Antibody contacts on a Microvirus nonstructural protein

This site on a Microvirus nonstructural protein posed a mixed chemical problem: aromatic and aliphatic side chains that need covering lay among charged groups and exposed backbone that need polar partners. The binder was an antibody Fv. Every structure and outcome here came from computational prediction, with nothing measured at the bench.

Target sequence: MKLKLFVVYDAKTESYGVPFFRDFTANAIREWAEVASNKSDKQNQIAKFPADFNLFEIGSFEQATGSLEIYEAKYSLGLASEHVKQDLVPQN

Starting Fv: VH: EVQLQQSGAELVKPGASVKLSCTASGFTFTHHNIHWVKQRPEQGLEWIGRIFPEEGGARYDPKFQGKATITADTSSNSAYLQVSSLTSEDTAVYYCARNKPESYAFLYWGQGTSVTVSS VL: DIQMTQTTSSLSASLGDRVTISCRASQDIDDYLNWYQQKPDGTVKLLIYYASNLESGVPSRFSGSGSGTDYSLTISNLEQEDVATYFCQQSADEPFTFGGGTKLEIK

Here is the predicted structure of the unmutated complex.
């Protein structure tokens, strides 16, 4: 019933993208890792420059009451570069 | 190799504070969330909170707000947990941990620091 | 807060047995469920993440299953080195919460 609210900060443009909701913080992390790792999409600036983008959780929305809470701080979930899946074991 | 090395055991008096350290190696410390987990004797594990060192902000389980303070020092690649106003309930082993890239499953764990609160 | 329950606090089994450890969440956690092994010396190791994904380097005799609110860890062909306490953890939402643990002993 309580959705979580997220934004992405772009350090090169010094601005935040459009806020979005997810059911769980874990959904945002999983999606962040997928976006950060998708090099095949040449228009994907996050995968192209992952150290420039930071994912923050900034609030919640209670669906039962319609109440929106914005936290006093933005809580970083990490840079996209730290969510890129990397294979530490060489392939045979 | 990723390692989290924790400070040594502490014997402390009620009402005092203790500050535990977790020193990271083998990864870029400033770019990873560091978590703290408490384990009281004969009890389960409790997540205390986490910090993202580059941005400095910490987030806590509400039950530890005011009791625990999580900080980081990027020059020493270390995260810290301070536990204040110690009581017998704070006697525990405290772990630091780092999560996986795609989830908050804790892949890397420190060895734990034992804190004993005794009069 | 999402509460995690492991109703079995201790379990005794023989070498070569198959054992199953249960974990229940207080609400649907969409498979954001992890399993940890804590050895008697206090060493903690991730076994399973996202309900059923085996972590690299973990023996294949460990497996995870379940969905929604009900999850299980299965250890097949039990070995002496499996003597440990096993914890489930939800990682869907903060505060991340753990089950009370299940201590496994070999008789």

H: and L: mark the antibody's heavy and light chains, each numbered sequentially, and unprefixed residues belong to the target. Each candidate was compared with the parent sequence, meaning the best design up to then.

Swapping in L:Y32->K left a far weaker predicted binder. In CDR-L1, the tyrosine had rested against helix residues A26 and N27 and hydrogen-bonded to N27. With lysine, no reliable complex was modelled. A flexible cation is probably a poor replacement for a flat ring, especially near the target's R30.

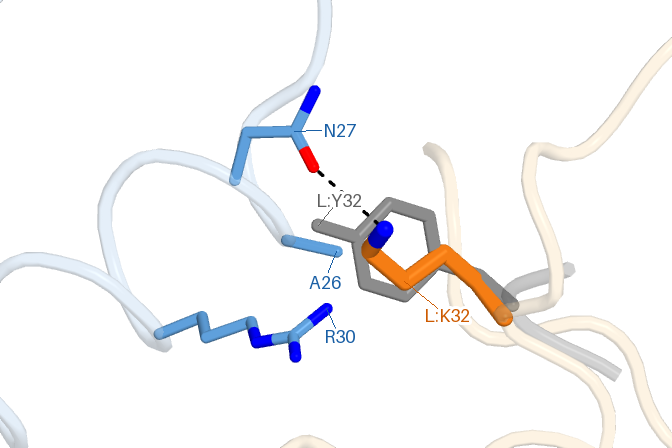
L:Y32->K beside A26, N27 and R30, with the old side chain gray, the new one orange and target residues blue. Throughout, dashed lines are the polar contacts of just the one model drawn; the description keeps to bonds found in a majority of the models.

Bottom line on H:E55->A/L:Y32->L/L:A92->R: much poorer predicted binding. H:E55 in CDR-H2 had hydrogen-bonded to N54 and touched F56, while L:A92 in CDR-L3 had lain against F24 and paired its backbone with T25 and A26. Those residues and the L:Y32 ring changed together, and the resulting placement was too uncertain to apportion blame.

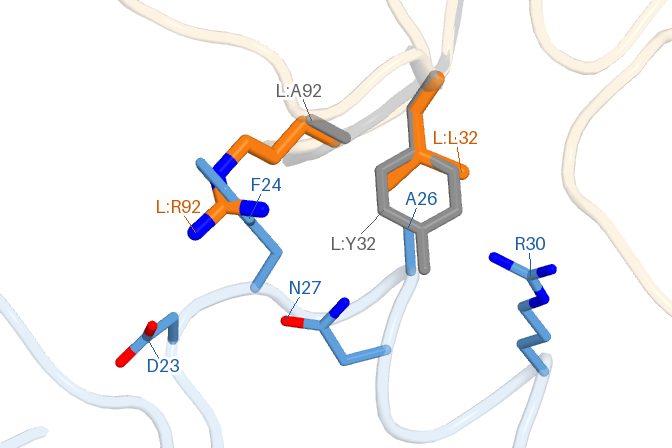
L:A92->R and L:Y32->L laid onto the parent's pose, near F24, A26 and N27.

Note on H:G57->V: predicted binding went up. This CDR-H2 glycine had made no lasting contact, whereas valine reached Y75 on a target strand. Covering part of that ring with a small hydrophobic group plausibly outweighed the accompanying loss of the H:E55 hydrogen bond to N54. This candidate became the parent sequence.

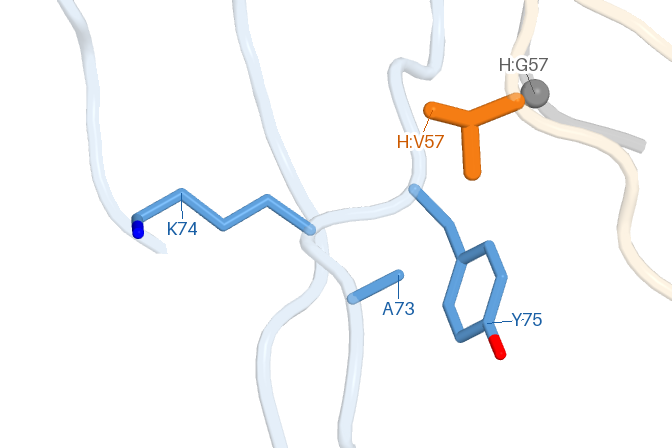
H:G57->V with A73, K74 and Y75.

With L:A92->N swapped in, the Fv was predicted to bind far more weakly. Alanine's contact with F24 and its backbone pairing with T25 and A26 gave way to a complex that could not be placed with confidence. Backbone pairing demands a close approach, which a larger, polar side chain may have obstructed.

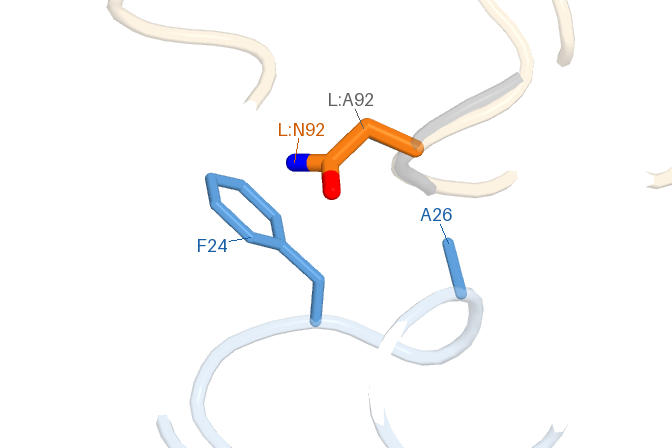
L:A92->N laid onto the parent's pose, beside F24 and A26.

The bottom line on L:D93->E was essentially unchanged predicted binding. Glutamate kept this CDR-L3 position's salt bridge to K4 and its contact with F24, but lost aspartate's hydrogen bonds to T25. A hydrogen bond from H:H31 to E82 also disappeared. Retaining the charge may have mattered more than exact reach. The parent sequence stayed.

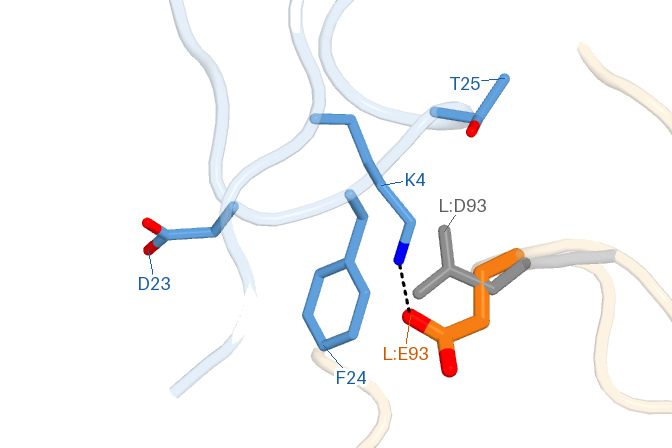
L:D93->E with K4, F24 and T25.

For H:R50->K/L:D28->G/L:A92->I, predicted binding went down. H:R50 in CDR-H2 had hydrogen-bonded to the S76 backbone, but lysine only grazed S76 and L77. Glycine gave up L:D28's marginal contact with F24. Isoleucine still met F24 but lost the backbone pairing, consistent with crowding at L:92. Elsewhere, H:Y104 lost contact with L77, L:Y32 no longer leaned on N27, and H:H31 lost its bond to E82. No substitution could be singled out.

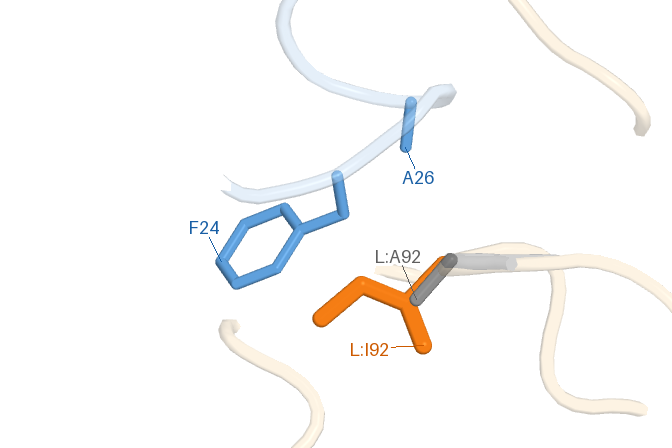
L:A92->I beside F24 and A26.

Swapping in H:R59->Y gave a much weaker binder in the prediction. This CDR-H2 arginine had formed a salt bridge with E57, hydrogen-bonded to Y71 and lain against Y71 and Y75. The tyrosine version had no dependable binding mode. A ring might seem suited to such aromatic neighbours, but it cannot supply the positive charge that E57 probably favored.

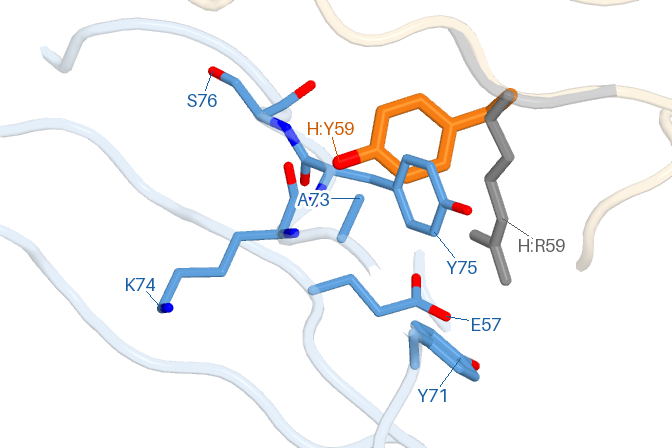
H:R59->Y laid onto the parent's pose, near E57, Y71 and Y75.

Bottom line on H:E102->N/H:Y104->V/L:A92->V: far poorer modelled binding, in a different pose. In CDR-H3, H:E102 had touched A33 and K85 and bonded through its backbone to H83, while H:Y104 had covered I29 and L77. Now asparagine touched and hydrogen-bonded to H83, H:V104 met Y75, and L:V92 made a backbone hydrogen bond to K4 in place of alanine's contacts. Because the whole Fv had shifted, these new contacts said little about any single substitution.

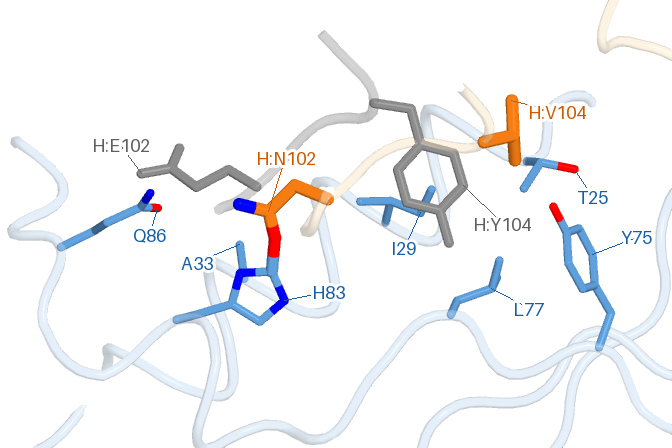
H:E102->N and H:Y104->V with I29, Y75, L77 and H83.

Note on H:H31->N/H:E102->P/H:Y104->R: computed binding fell, and the pose changed. In CDR-H1, histidine's contacts with L79 and E82 dwindled to asparagine brushing S76 and L79. Proline touched H83 without the backbone hydrogen bond, which proline cannot donate. Arginine left I29, lay along T25, Y75 and L77, and formed a salt bridge with E57. That new ion pair evidently did not offset the combined losses.

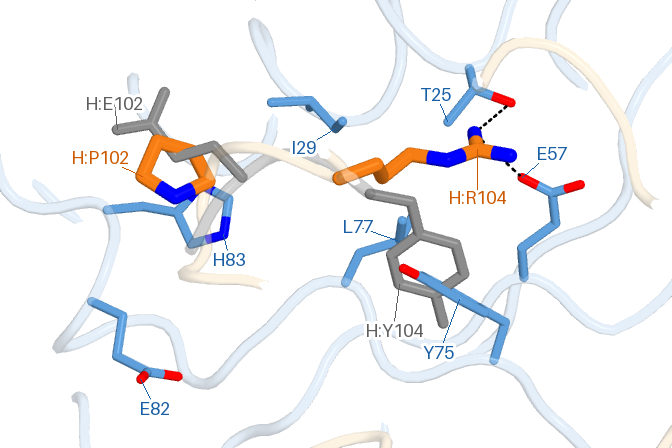
H:Y104->R and H:E102->P near I29, E57, L77 and H83, with the old binder laid onto the new pose.

Swapping in H:E102->A produced a stronger predicted binder. Alanine kept the backbone hydrogen bond to H83 and shed glutamate's contacts with A33 and K85. The useful part of this residue therefore seemed to be its main chain. The contacts alone did not explain the gain, though removing a partly buried carboxylate could have lowered the cost of shedding water. This became the parent sequence.

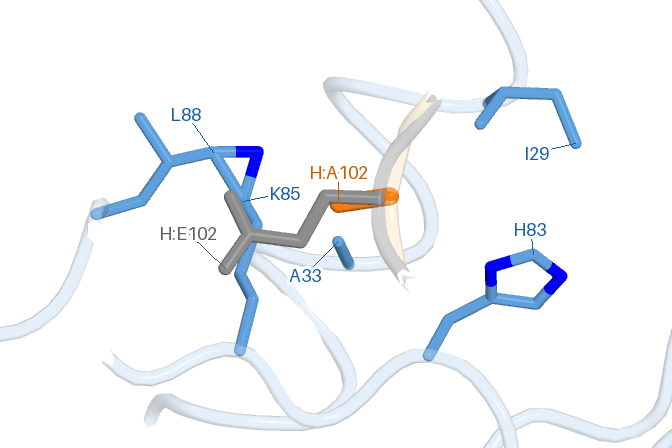
H:E102->A with A33, H83 and K85.

The bottom line on L:N53->D was that predicted binding hardly moved. Neither residue at this CDR-L2 position made lasting contact with the target, so the added charge probably just faced solvent. It was not carried forward.

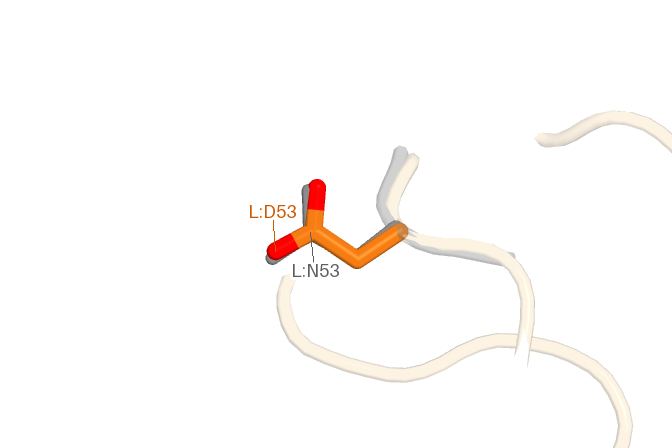
L:N53->D, with no target residue close enough to draw.

With H:H32->Q, predicted binding went sharply down. Glutamine in CDR-H1 still touched and hydrogen-bonded to E82, just as histidine had. The losses lay elsewhere: the H:A102 backbone bond to H83, H:Y104 against L77, and L:D30 against F24. The imidazole may have helped position the neighbouring CDR-H3, although the local contacts could not account for so large a drop.

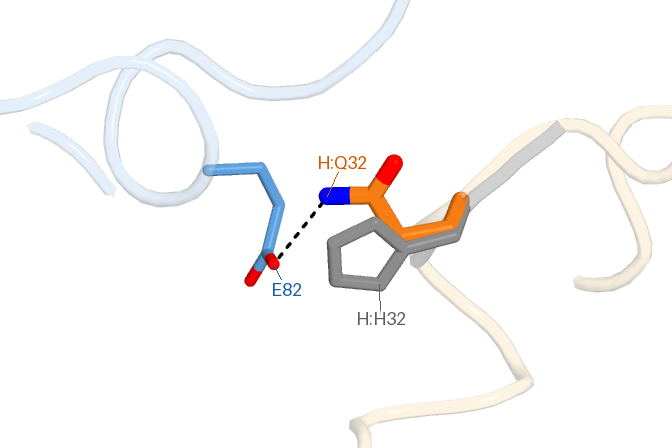
H:H32->Q beside E82.

Swapping H:R59->Y into the parent sequence that now carried H:A102 again left a far weaker predicted binder. Arginine's salt bridge to E57 and its contacts with Y71 and Y75 were once more replaced by an uncertain placement. The gain in CDR-H3 had apparently not made this arginine dispensable.

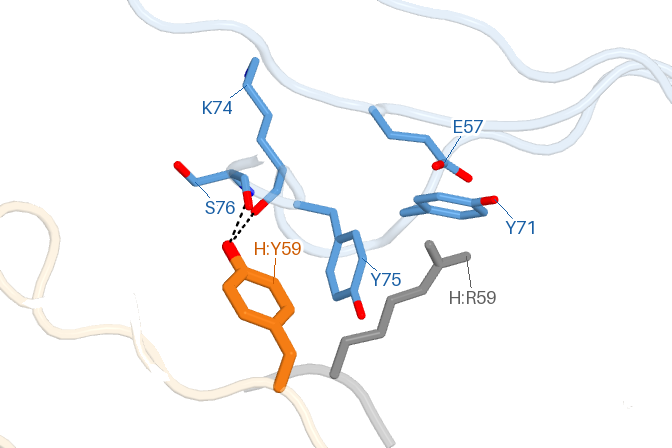
H:R59->Y with E57, Y71 and Y75.

Bottom line on H:E55->D/H:K100->R/L:D30->E: improved predicted binding. The shorter H:D55 only skimmed F56, K74 and S76, where glutamate had rested on F56. H:R100 in CDR-H3 lost lysine's salt bridge to D87 and found no regular partner. L:E30 in CDR-L1 kept the F24 contact and gained a hydrogen bond to N27, though it also approached the like-charged D23. That bond was a plausible source of the gain, but no substitution was tested alone. All three entered the parent sequence.

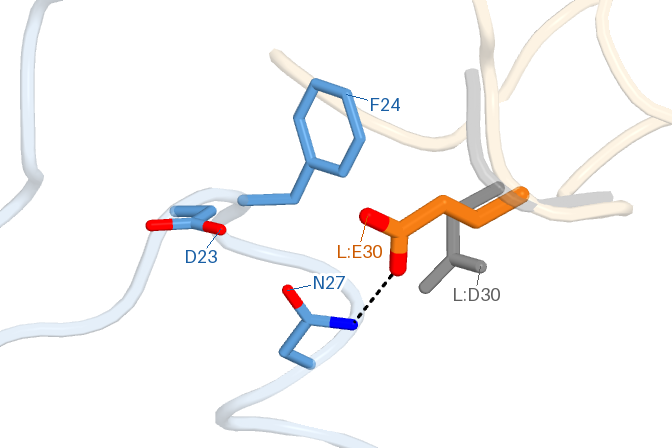
L:D30->E with D23, F24 and N27.

Note on H:F52->S/H:D55->T/H:Y104->Q: predicted binding went down. The CDR-H2 phenylalanine had spanned S76, G78 and L79, whereas serine scarcely reached S76. Glutamine kept I29 but lost tyrosine's contact with L77 and its hydrogen bond to that residue's backbone. Threonine regained contact with F56, and L:E94 no longer sat near the like-charged E57. Losing the aromatic cover probably outweighed those benefits, though the individual effects could not be separated.

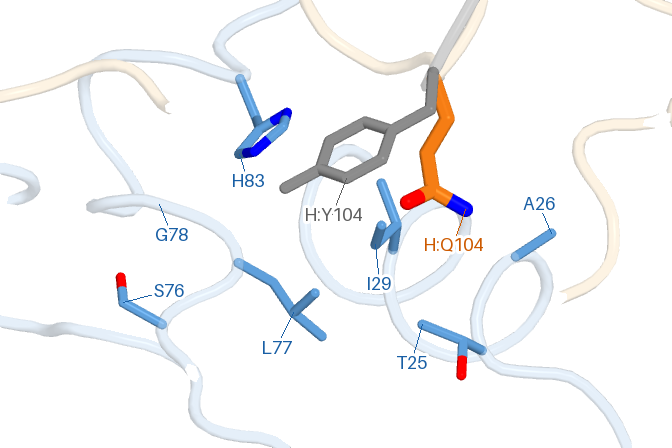
H:Y104->Q with I29, S76, L77 and G78.

The best design overall carried H:E55->D/H:G57->V/H:K100->R/H:E102->A/L:D30->E. It was predicted to bind far better than the starting Fv, with a confidently modelled interface.

Final Fv: VH: EVQLQQSGAELVKPGASVKLSCTASGFTFTHHNIHWVKQRPEQGLEWIGRIFPEDGVARYDPKFQGKATITADTSSNSAYLQVSSLTSEDTAVYYCARNRPASYAFLYWGQGTSVTVSS VL: DIQMTQTTSSLSASLGDRVTISCRASQDIEDYLNWYQQKPDGTVKLLIYYASNLESGVPSRFSGSGSGTDYSLTISNLEQEDVATYFCQQSADEPFTFGGGTKLEIK

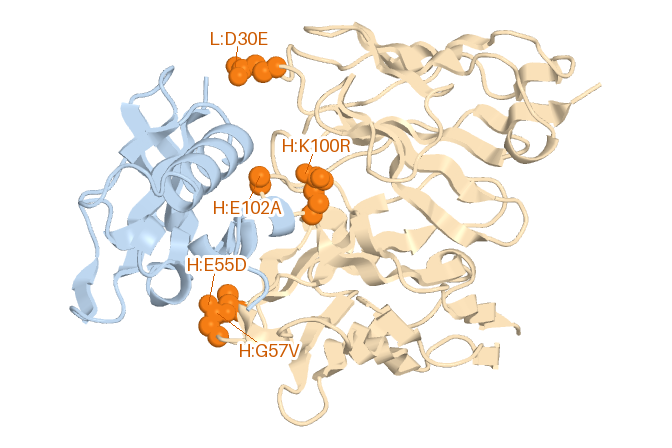
The final complex, with the target pale blue, the binder pale orange and side chains that differ from the start as orange spheres.

For this target, the predictions favored tyrosine at L:32 against A26 and N27, arginine at H:59 against E57, Y71 and Y75, and histidine at H:32 beside E82. They favored alanine at L:92, where the backbone paired with T25 and A26, and at H:102, where it bonded to H83. A small hydrophobic side chain at H:57 suited Y75, and either acid at L:93 served K4.

On evidence from combined substitutions only, the predictions also favored aromatic rings at H:52 and H:104 over the S76 to L79 stretch and I29, arginine at H:50 for the S76 backbone, and glutamate at L:30 reaching N27. They argued against enlarging L:92, removing the ring at L:32, giving up the charge at H:59, and assuming that a replacement which keeps a local hydrogen bond, as glutamine did at H:32, will preserve the rest of the interface.